# A minibinder at the surface of an ASCH domain

The target is an ASCH domain-containing protein from the Patescibacteria group.

Target sequence: MKTIKFREYLVPLVLSGEKDCTWRLFDDKDIQVGDNVLLLNWNTKEQFGSALIVSVKEKMLKELQDSDFEGHEKFESTEKMYEEYRKYYGDKVAPESVVKIIRFTLQS

Starting binder: GKEPTKENLELIRKIAEEIVKSKELKKFYENLYFQIFVRRIKRKAEEGNFRYFLANFLALIEFLKEKDEKGELKELIKLYEKAYKELAQ

Predicted starting complex, target first:
Amino acid sequence: MKTIKFREYLVPLVLSGEKDCTWRLFDDKDIQVGDNVLLLNWNTKEQFGSALIVSVKEKMLKELQDSDFEGHEKFESTEKMYEEYRKYYGDKVAPESVVKIIRFTLQS
Amino acid sequence: GKEPTKENLELIRKIAEEIVKSKELKKFYENLYFQIFVRRIKRKAEEGNFRYFLANFLALIEFLKEKDEKGELKELIKLYEKAYKELAQ
């Protein structure tokens, strides 16, 4: 079964329905529209729900638009976004880096 | 979910105001997720969006529990948890 993990402090946002989009950089998981996925708490490893994948798009970071932030946490600026991602992925994060934009509907 | 009362809607605005003004949270002011949660808490309180206020308030509480490594905010976190439970019942 395919899975998507969220940091514990993001779990309430997913459960409320406010967060129905997740972004993945340098992720080669084969998540496709129509997939049913388990939602896991990254911190505890416990399942907190399940979801249906309704959209998967790939864009370069420089191509992101305001509509891509619907259902996702929004940084104050693209510069701060690059700074944050470089903490996790290092200097390879560039405007040309591809982000996978995954939209889902909470099932349970 | 139950419908929020007028009193609950006023209370979430007061809680949002206290969070925004809190000197105890200053060490997190430059943290990007802290900024997002506080901005959303303020906006959802102003909009009267009780459900999303509670979600972002709980997100902030969990964030603080994870990031307060020295335990300096234990009493503030307990106060927020109590407020959350009273609002959510």
């Amino acid at each position: 079964m395919k899975t998507i993990k969220f940091r514990e402090y993001l779990v309430p946002l997913v459960l409320s329905g406010e967060k129905d989009c997740t972004w993945r950089l340098f992720d080669d998981k084969d998540i496709q529209v129509g997939d049913n996925v388990l939602l896991l708490n990254w911190n505890t490893k416990e399942q907190f729900g399940s979801a249906l994948i309704v959209s998967v798009k790939e864009k370069m970071l420089k191509e992101l638009q305001d509509s891509d932030f619907e259902g996702h946490e929004k940084f104050e600026s693209t510069e701060k976004m690059y700074e944050e991602y470089r903490k996790y992925y290092g200097d390879k994060v560039a405007p040309e880096s591809v982000v996978k934009i995954i939209r889902f509907t909470l099932q349970s | 979910g139950k419908e929020p009362t007028k009193e609950n809607l006023e209370l979430i605005r007061k809680i949002a105001e206290e969070i925004v003004k809190s000197k105890e949270l200053k060490k997190f002011y430059e943290n990007l997720y802290f900024q997002i949660f506080v901005r959303r808490i303020k906006r959802k309180a102003e909009e009267g969006n009780f459900r999303y206020f509670l979600a972002n308030f709980l997100a902030l509480i969990e964030f603080l529990k994870e990031k307060d490594e020295k335990g300096e905010l234990k009493e503030l976190i307990k106060l927020y948890e109590k407020a959350y439970k009273e609002l959510a019942q």

All structures and effects on binding are computed, and none has been measured.

## Helix 4 and the target's Glu8 to Glu18 stretch

Round 1 applies p.Tyr52Arg to the starting binder, the initial reference. Tyr52, in helix 4, lies against the target's Ser16, Gly17 and Glu18. The change is predicted to hurt binding severely. No reliable bound arrangement emerges, suggesting that a possible charge pair with Glu18 cannot replace the ring's packing.

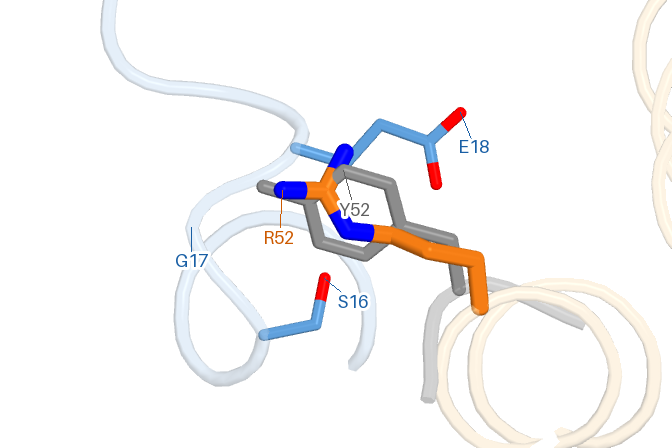
The p.Tyr52Arg site, with the old side chain gray, the new one orange and target Ser16, Gly17 and Glu18 blue. Only one of the repeated predictions is pictured each time, with dashes for its possible hydrogen bonds; the text goes by what most predictions agree on, which may be fewer bonds.

Round 2 makes p.Arg51Lys, where arginine hydrogen-bonds to the backbone of target Ser16. The variant is modelled as affinity-enhancing and becomes the reference. Lysine keeps the bond and also rests against Ser16, perhaps because its smaller tip fits more closely.

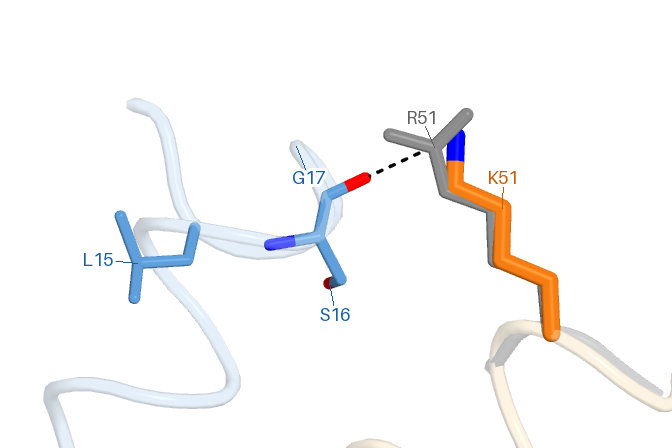
The p.Arg51Lys site beside target Leu15, Ser16 and Gly17.

In round 3 the binder is altered by p.Ala59Tyr, at a methyl group touching target Leu13. Its predicted grip is greatly loosened. The model finds no convincing complex, probably because the ring needs more room than the site offers.

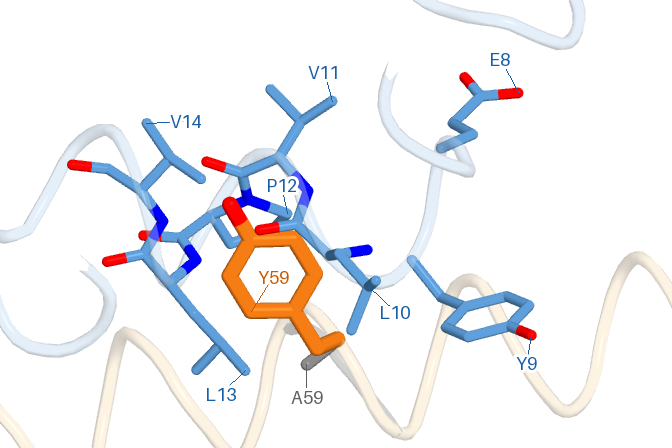
The p.Ala59Tyr variant laid onto the earlier pose, near target Glu8 through Val14.

Round 4 tries p.Ala55Val, where alanine only grazes target Pro12, Leu13 and Ser16. The change is computed to hurt binding badly, leaving no dependable pose. Despite its faint contacts, alanine may occupy a gap too narrow for a branched side chain.

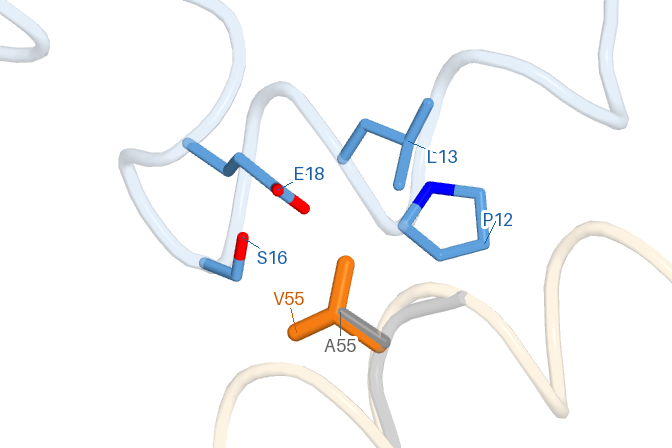
The p.Ala55Val variant laid onto the earlier pose, near target Pro12, Leu13 and Ser16.

Round 5 brings p.Glu62Leu. The glutamate lies against target Tyr9, close to the like charge of Glu8. The variant is predicted to be strongly affinity-enhancing and is carried forward with Lys51. Leucine contacts target Glu8, Tyr9 and Pro12, plausibly trading repulsion for nonpolar packing.

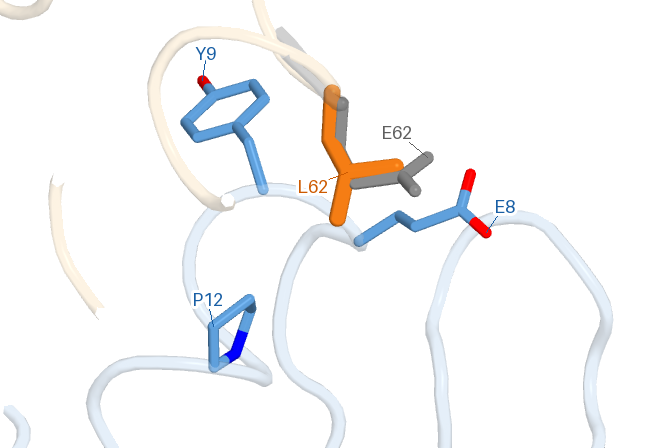
The p.Glu62Leu site with target Glu8, Tyr9 and Pro12.

## The rings around the target's Tyr9

Round 6 makes p.Phe37Leu in helix 3, whose phenylalanine meets target Tyr9 and Leu10. The binder's modelled grip is much loosened. Leucine merely brushes target Leu13, although binder Leu32 gains contact with target Lys80. Hydrophobicity without the ring's reach appears insufficient.

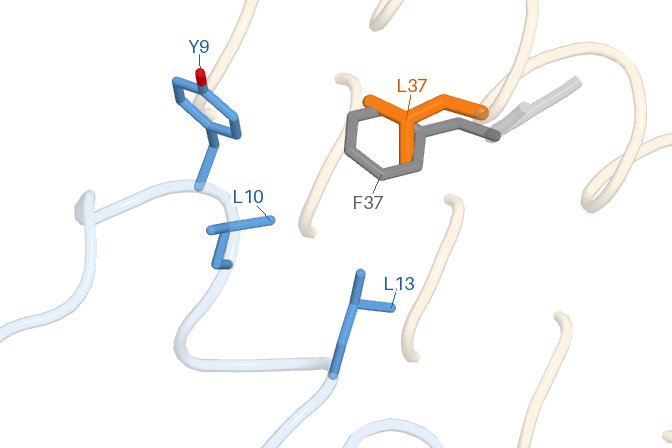
The p.Phe37Leu site with target Tyr9, Leu10 and Leu13.

Round 7 combines p.Ala55Gly and p.Phe63Trp in helix 4. Ala55 skims target Pro12, Leu13 and Ser16, while Phe63 leans on Tyr9. Together the changes are predicted to hurt binding. Both new residues keep those partners, but binder Phe37 loses target Leu10. Gains elsewhere, including a salt bridge from binder Arg40 to target Glu18, apparently do not compensate. This round alone cannot apportion blame.

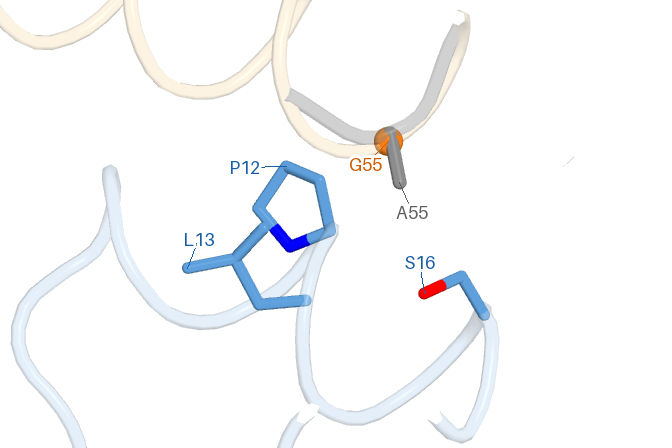
The p.Ala55Gly site with target Pro12, Leu13 and Ser16.

## Helix 3 at the target's Phe75, and sites along helix 4

Round 8 pairs p.Leu32Phe with p.Glu66Pro. Leu32, in helix 3, touches target Phe75 and Glu84; Glu66, in helix 4, touches target Tyr9 and hydrogen-bonds to Asn43. The variant is computed to be sharply affinity-reducing, with no trustworthy bound structure. Proline could disturb the helix and forfeit the hydrogen bond, though the new ring may also interfere.

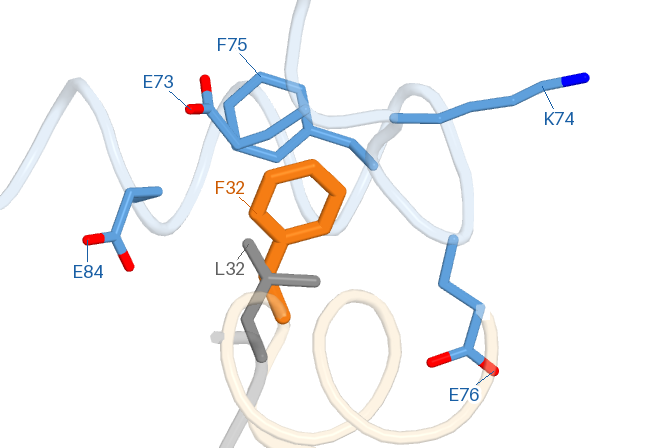
The p.Leu32Phe site, with the variant laid onto the earlier pose, near target Phe75 and Glu84.

In round 9 the binder is altered by p.Leu32Pro and p.Arg40Gln. Leu32 touches target Phe75 and Glu84, and Arg40, further along helix 3, hydrogen-bonds to the backbone of target His72. The predicted grip is tightened, and both edits join the reference. Pro32 nestles against target Phe75, Lys80, Glu83 and Glu84, while Gln40 hydrogen-bonds to Glu18. Binder Glu30 gains a salt bridge and a backbone hydrogen bond with target Lys80, and binder Tyr33 a hydrogen bond with target Glu73. Proline is often tolerated near the start of a helix and may help seat this one, but neither edit can take sole credit.

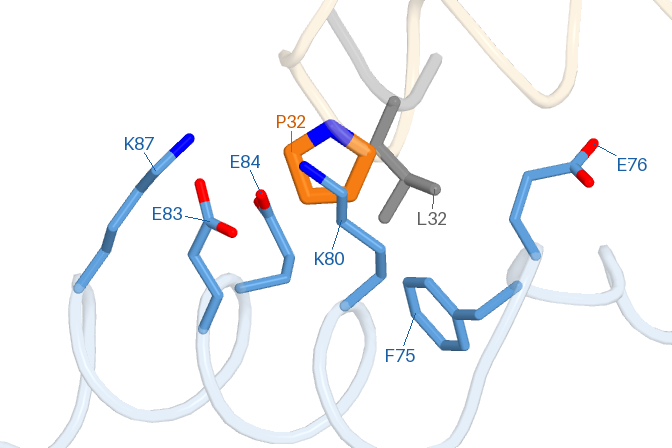
The p.Leu32Pro site with target Phe75, Lys80, Glu83 and Glu84.

Round 10 joins p.Tyr52Lys with p.Ala55Trp. Tyr52 rests on target Ser16 and Glu18, and Ala55 grazes Pro12, Leu13 and Ser16. The changes are expected to hurt binding greatly. Lys52 retains only Glu18, and Trp55 meets target Pro12, Leu15 and Ser16. Despite some added packing nearby, binder Pro32 loses target Glu83 and Glu84, and binder Ile36 loses Phe75. Tryptophan may wedge the partners apart, and losing the tyrosine may add to the cost.

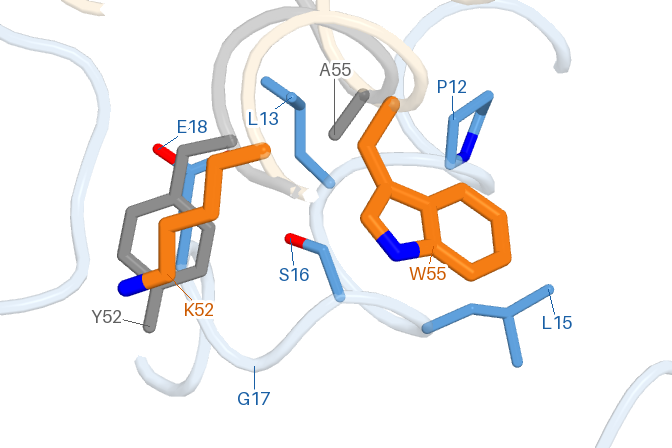
The p.Ala55Trp and p.Tyr52Lys sites with target Pro12, Leu15, Ser16 and Glu18.

Round 11 introduces p.Pro32Ser and p.Ala59Ser. Pro32 contacts target Phe75, Lys80, Glu83 and Glu84, and Ala59 contacts Leu13. The variant is modelled as roughly affinity-neutral, so the reference stands. Ser32 keeps Phe75 and hydrogen-bonds to Glu84; Ser59 keeps Leu13 and bonds to the backbone of target Tyr9. Both sites seem to accommodate a small polar group.

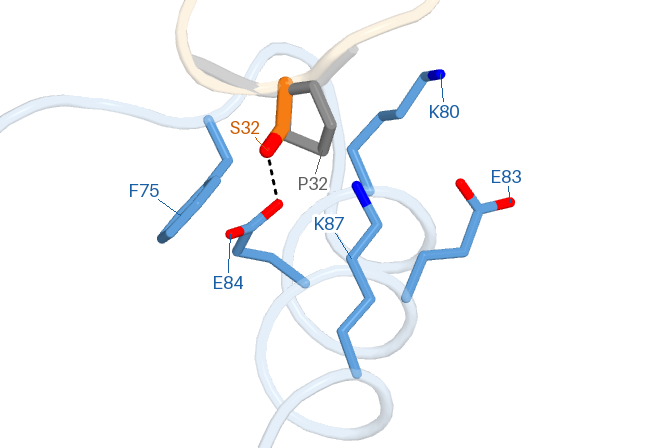
The p.Pro32Ser site with target Phe75, Glu84 and their neighbors.

Round 12 makes p.Pro32Ser alone, replacing the proline on that same target patch. The binder's predicted grip stays about as it was, and proline is retained. Serine touches target Phe75 and Lys80, and its hydrogen bond to Glu84 may offset the lost packing.

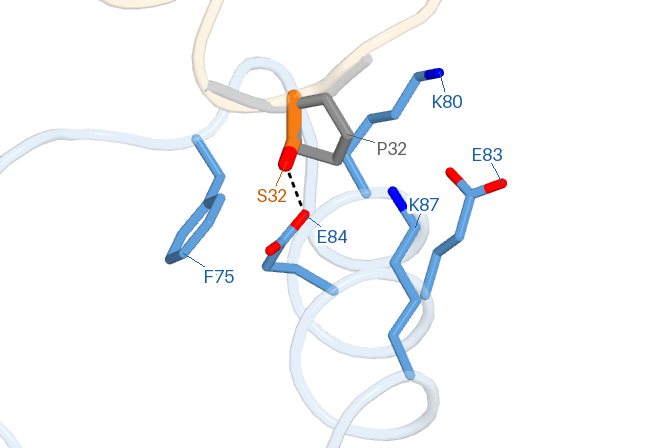
The p.Pro32Ser site with target Phe75, Lys80 and Glu84.

## Facing the target's Arg7 to Ser16

Round 13 isolates p.Ala55Gly, removing the methyl that skims target Pro12, Leu13 and Ser16. The change is computed to be about neutral for binding and is not kept. Glycine's contacts remain faint, and binder Asn56 picks up target Leu13. The methyl seems dispensable, which points toward Trp63 as the burden in round 7, although the reference has since changed.

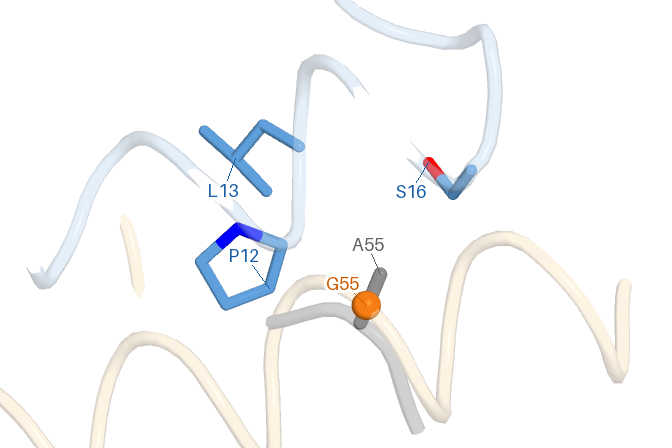
The p.Ala55Gly site facing target Pro12, Leu13 and Ser16.

Round 14 tests p.Lys67Gln in helix 4, where lysine sits near the similarly positive target Arg7. The variant is predicted to be essentially affinity-neutral, and lysine stays. Glutamine makes no lasting target contact. Any repulsion here is probably mild, perhaps screened by water.

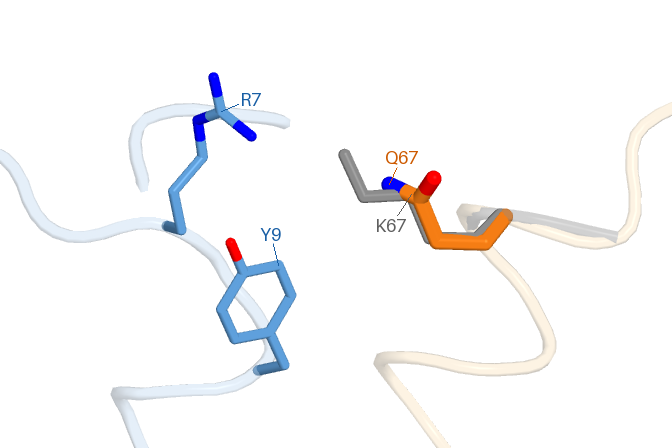
The p.Lys67Gln site with target Arg7 and Tyr9.

In round 15 the binder is altered by p.Phe37Gln, at the ring lying on target Tyr9 and Leu10. Its modelled grip is drastically loosened. Glutamine scarcely reaches Tyr9. Binder Tyr33 loses target Leu10 and its hydrogen bond to Glu73, and binder Pro32 loses Glu83, though binder Lys44 gains a salt bridge with target Glu18. Taken with the leucine result, this suggests that the broad ring anchors the interface.

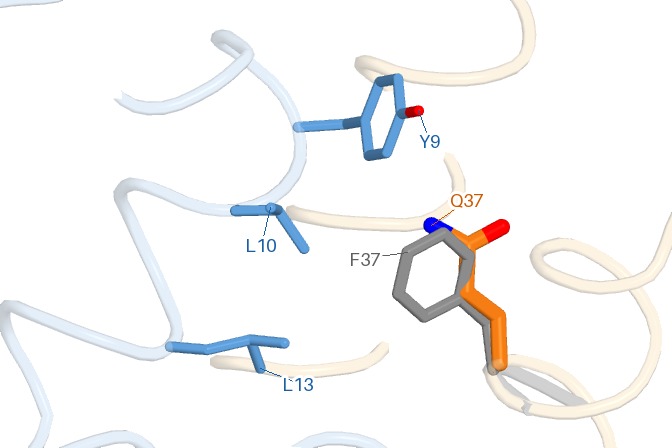
The p.Phe37Gln site with target Tyr9, Leu10 and Leu13.

## Along the target's Glu73 loop

Round 16 makes p.Pro32Tyr, where proline meets target Phe75, Lys80, Glu83 and Glu84. The change is predicted to hurt binding. Tyrosine keeps only Phe75 and Glu84, while binder Tyr33 and Ile36 both lose Phe75. The large ring may displace its neighbors from the loop.

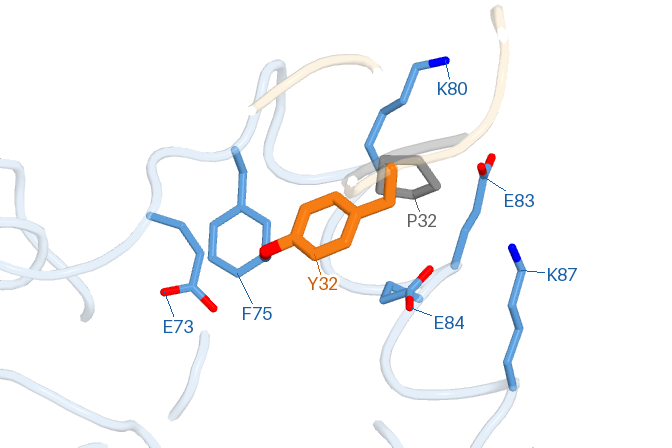
The p.Pro32Tyr site with target Phe75, Lys80, Glu83 and Glu84.

Round 17 tries p.Gln40Tyr, where glutamine hydrogen-bonds to target Glu18. The variant is computed to be about affinity-neutral and is not adopted. Tyrosine lies against target Glu73 and bonds to the backbone of Lys74, while binder Lys44 forms a salt bridge with Glu18. One set of contacts apparently substitutes for another.

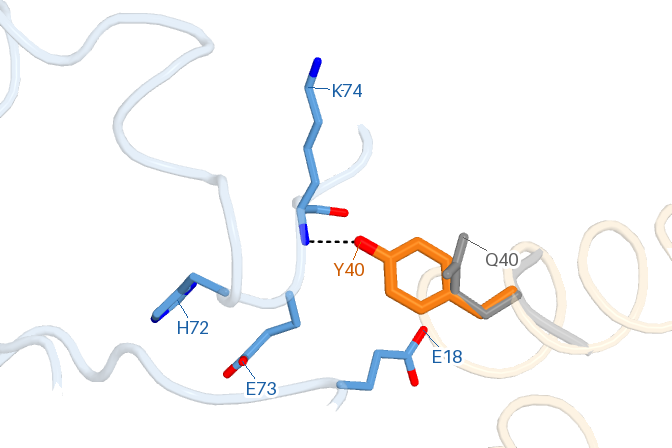
The p.Gln40Tyr site with target Glu18, His72, Glu73 and Lys74.

## The whole interface

The best design is the reference from round 9, carrying p.Leu32Pro, p.Arg40Gln, p.Arg51Lys and p.Glu62Leu. It is predicted to bind far better than the start, through a confidently modelled interface.

Final binder: GKEPTKENLELIRKIAEEIVKSKELKKFYENPYFQIFVRQIKRKAEEGNFKYFLANFLALILFLKEKDEKGELKELIKLYEKAYKELAQ

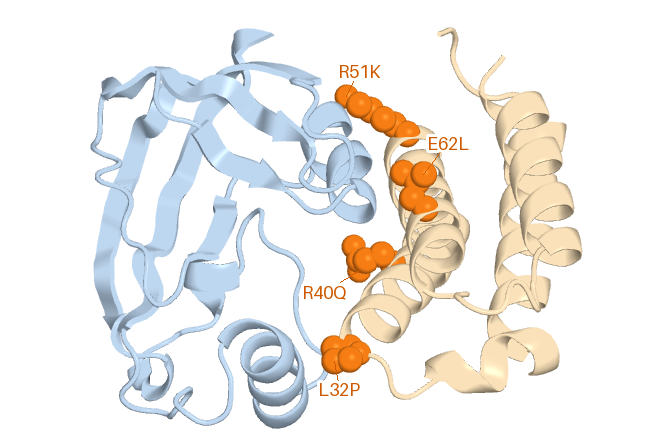
The final complex, with the target pale blue, the binder pale orange and side chains that differ from the start as orange spheres.

The predictions favor nonpolar cover for the target's Tyr9, Leu10 and Pro12, supplied by binder Phe37, Phe63 and a leucine rather than an acid at 62. Around target Ser16 and Glu18, they favor lysine at binder position 51 and tyrosine at 52. Small residues suit the positions facing target Leu13: alanine or glycine at 55, and alanine or probably serine at 59. Binder position 32, against target Phae75, accepts proline or serine, while 40 accepts glutamine or tyrosine, and removing the charge at 67 matters little.

The models argue against added bulk at 55 or 59, large rings at 32, and giving up the aromatic residues at 37 or 52. Tryptophan at 63 and proline at 66 are also suspect, though each appears only alongside another edit.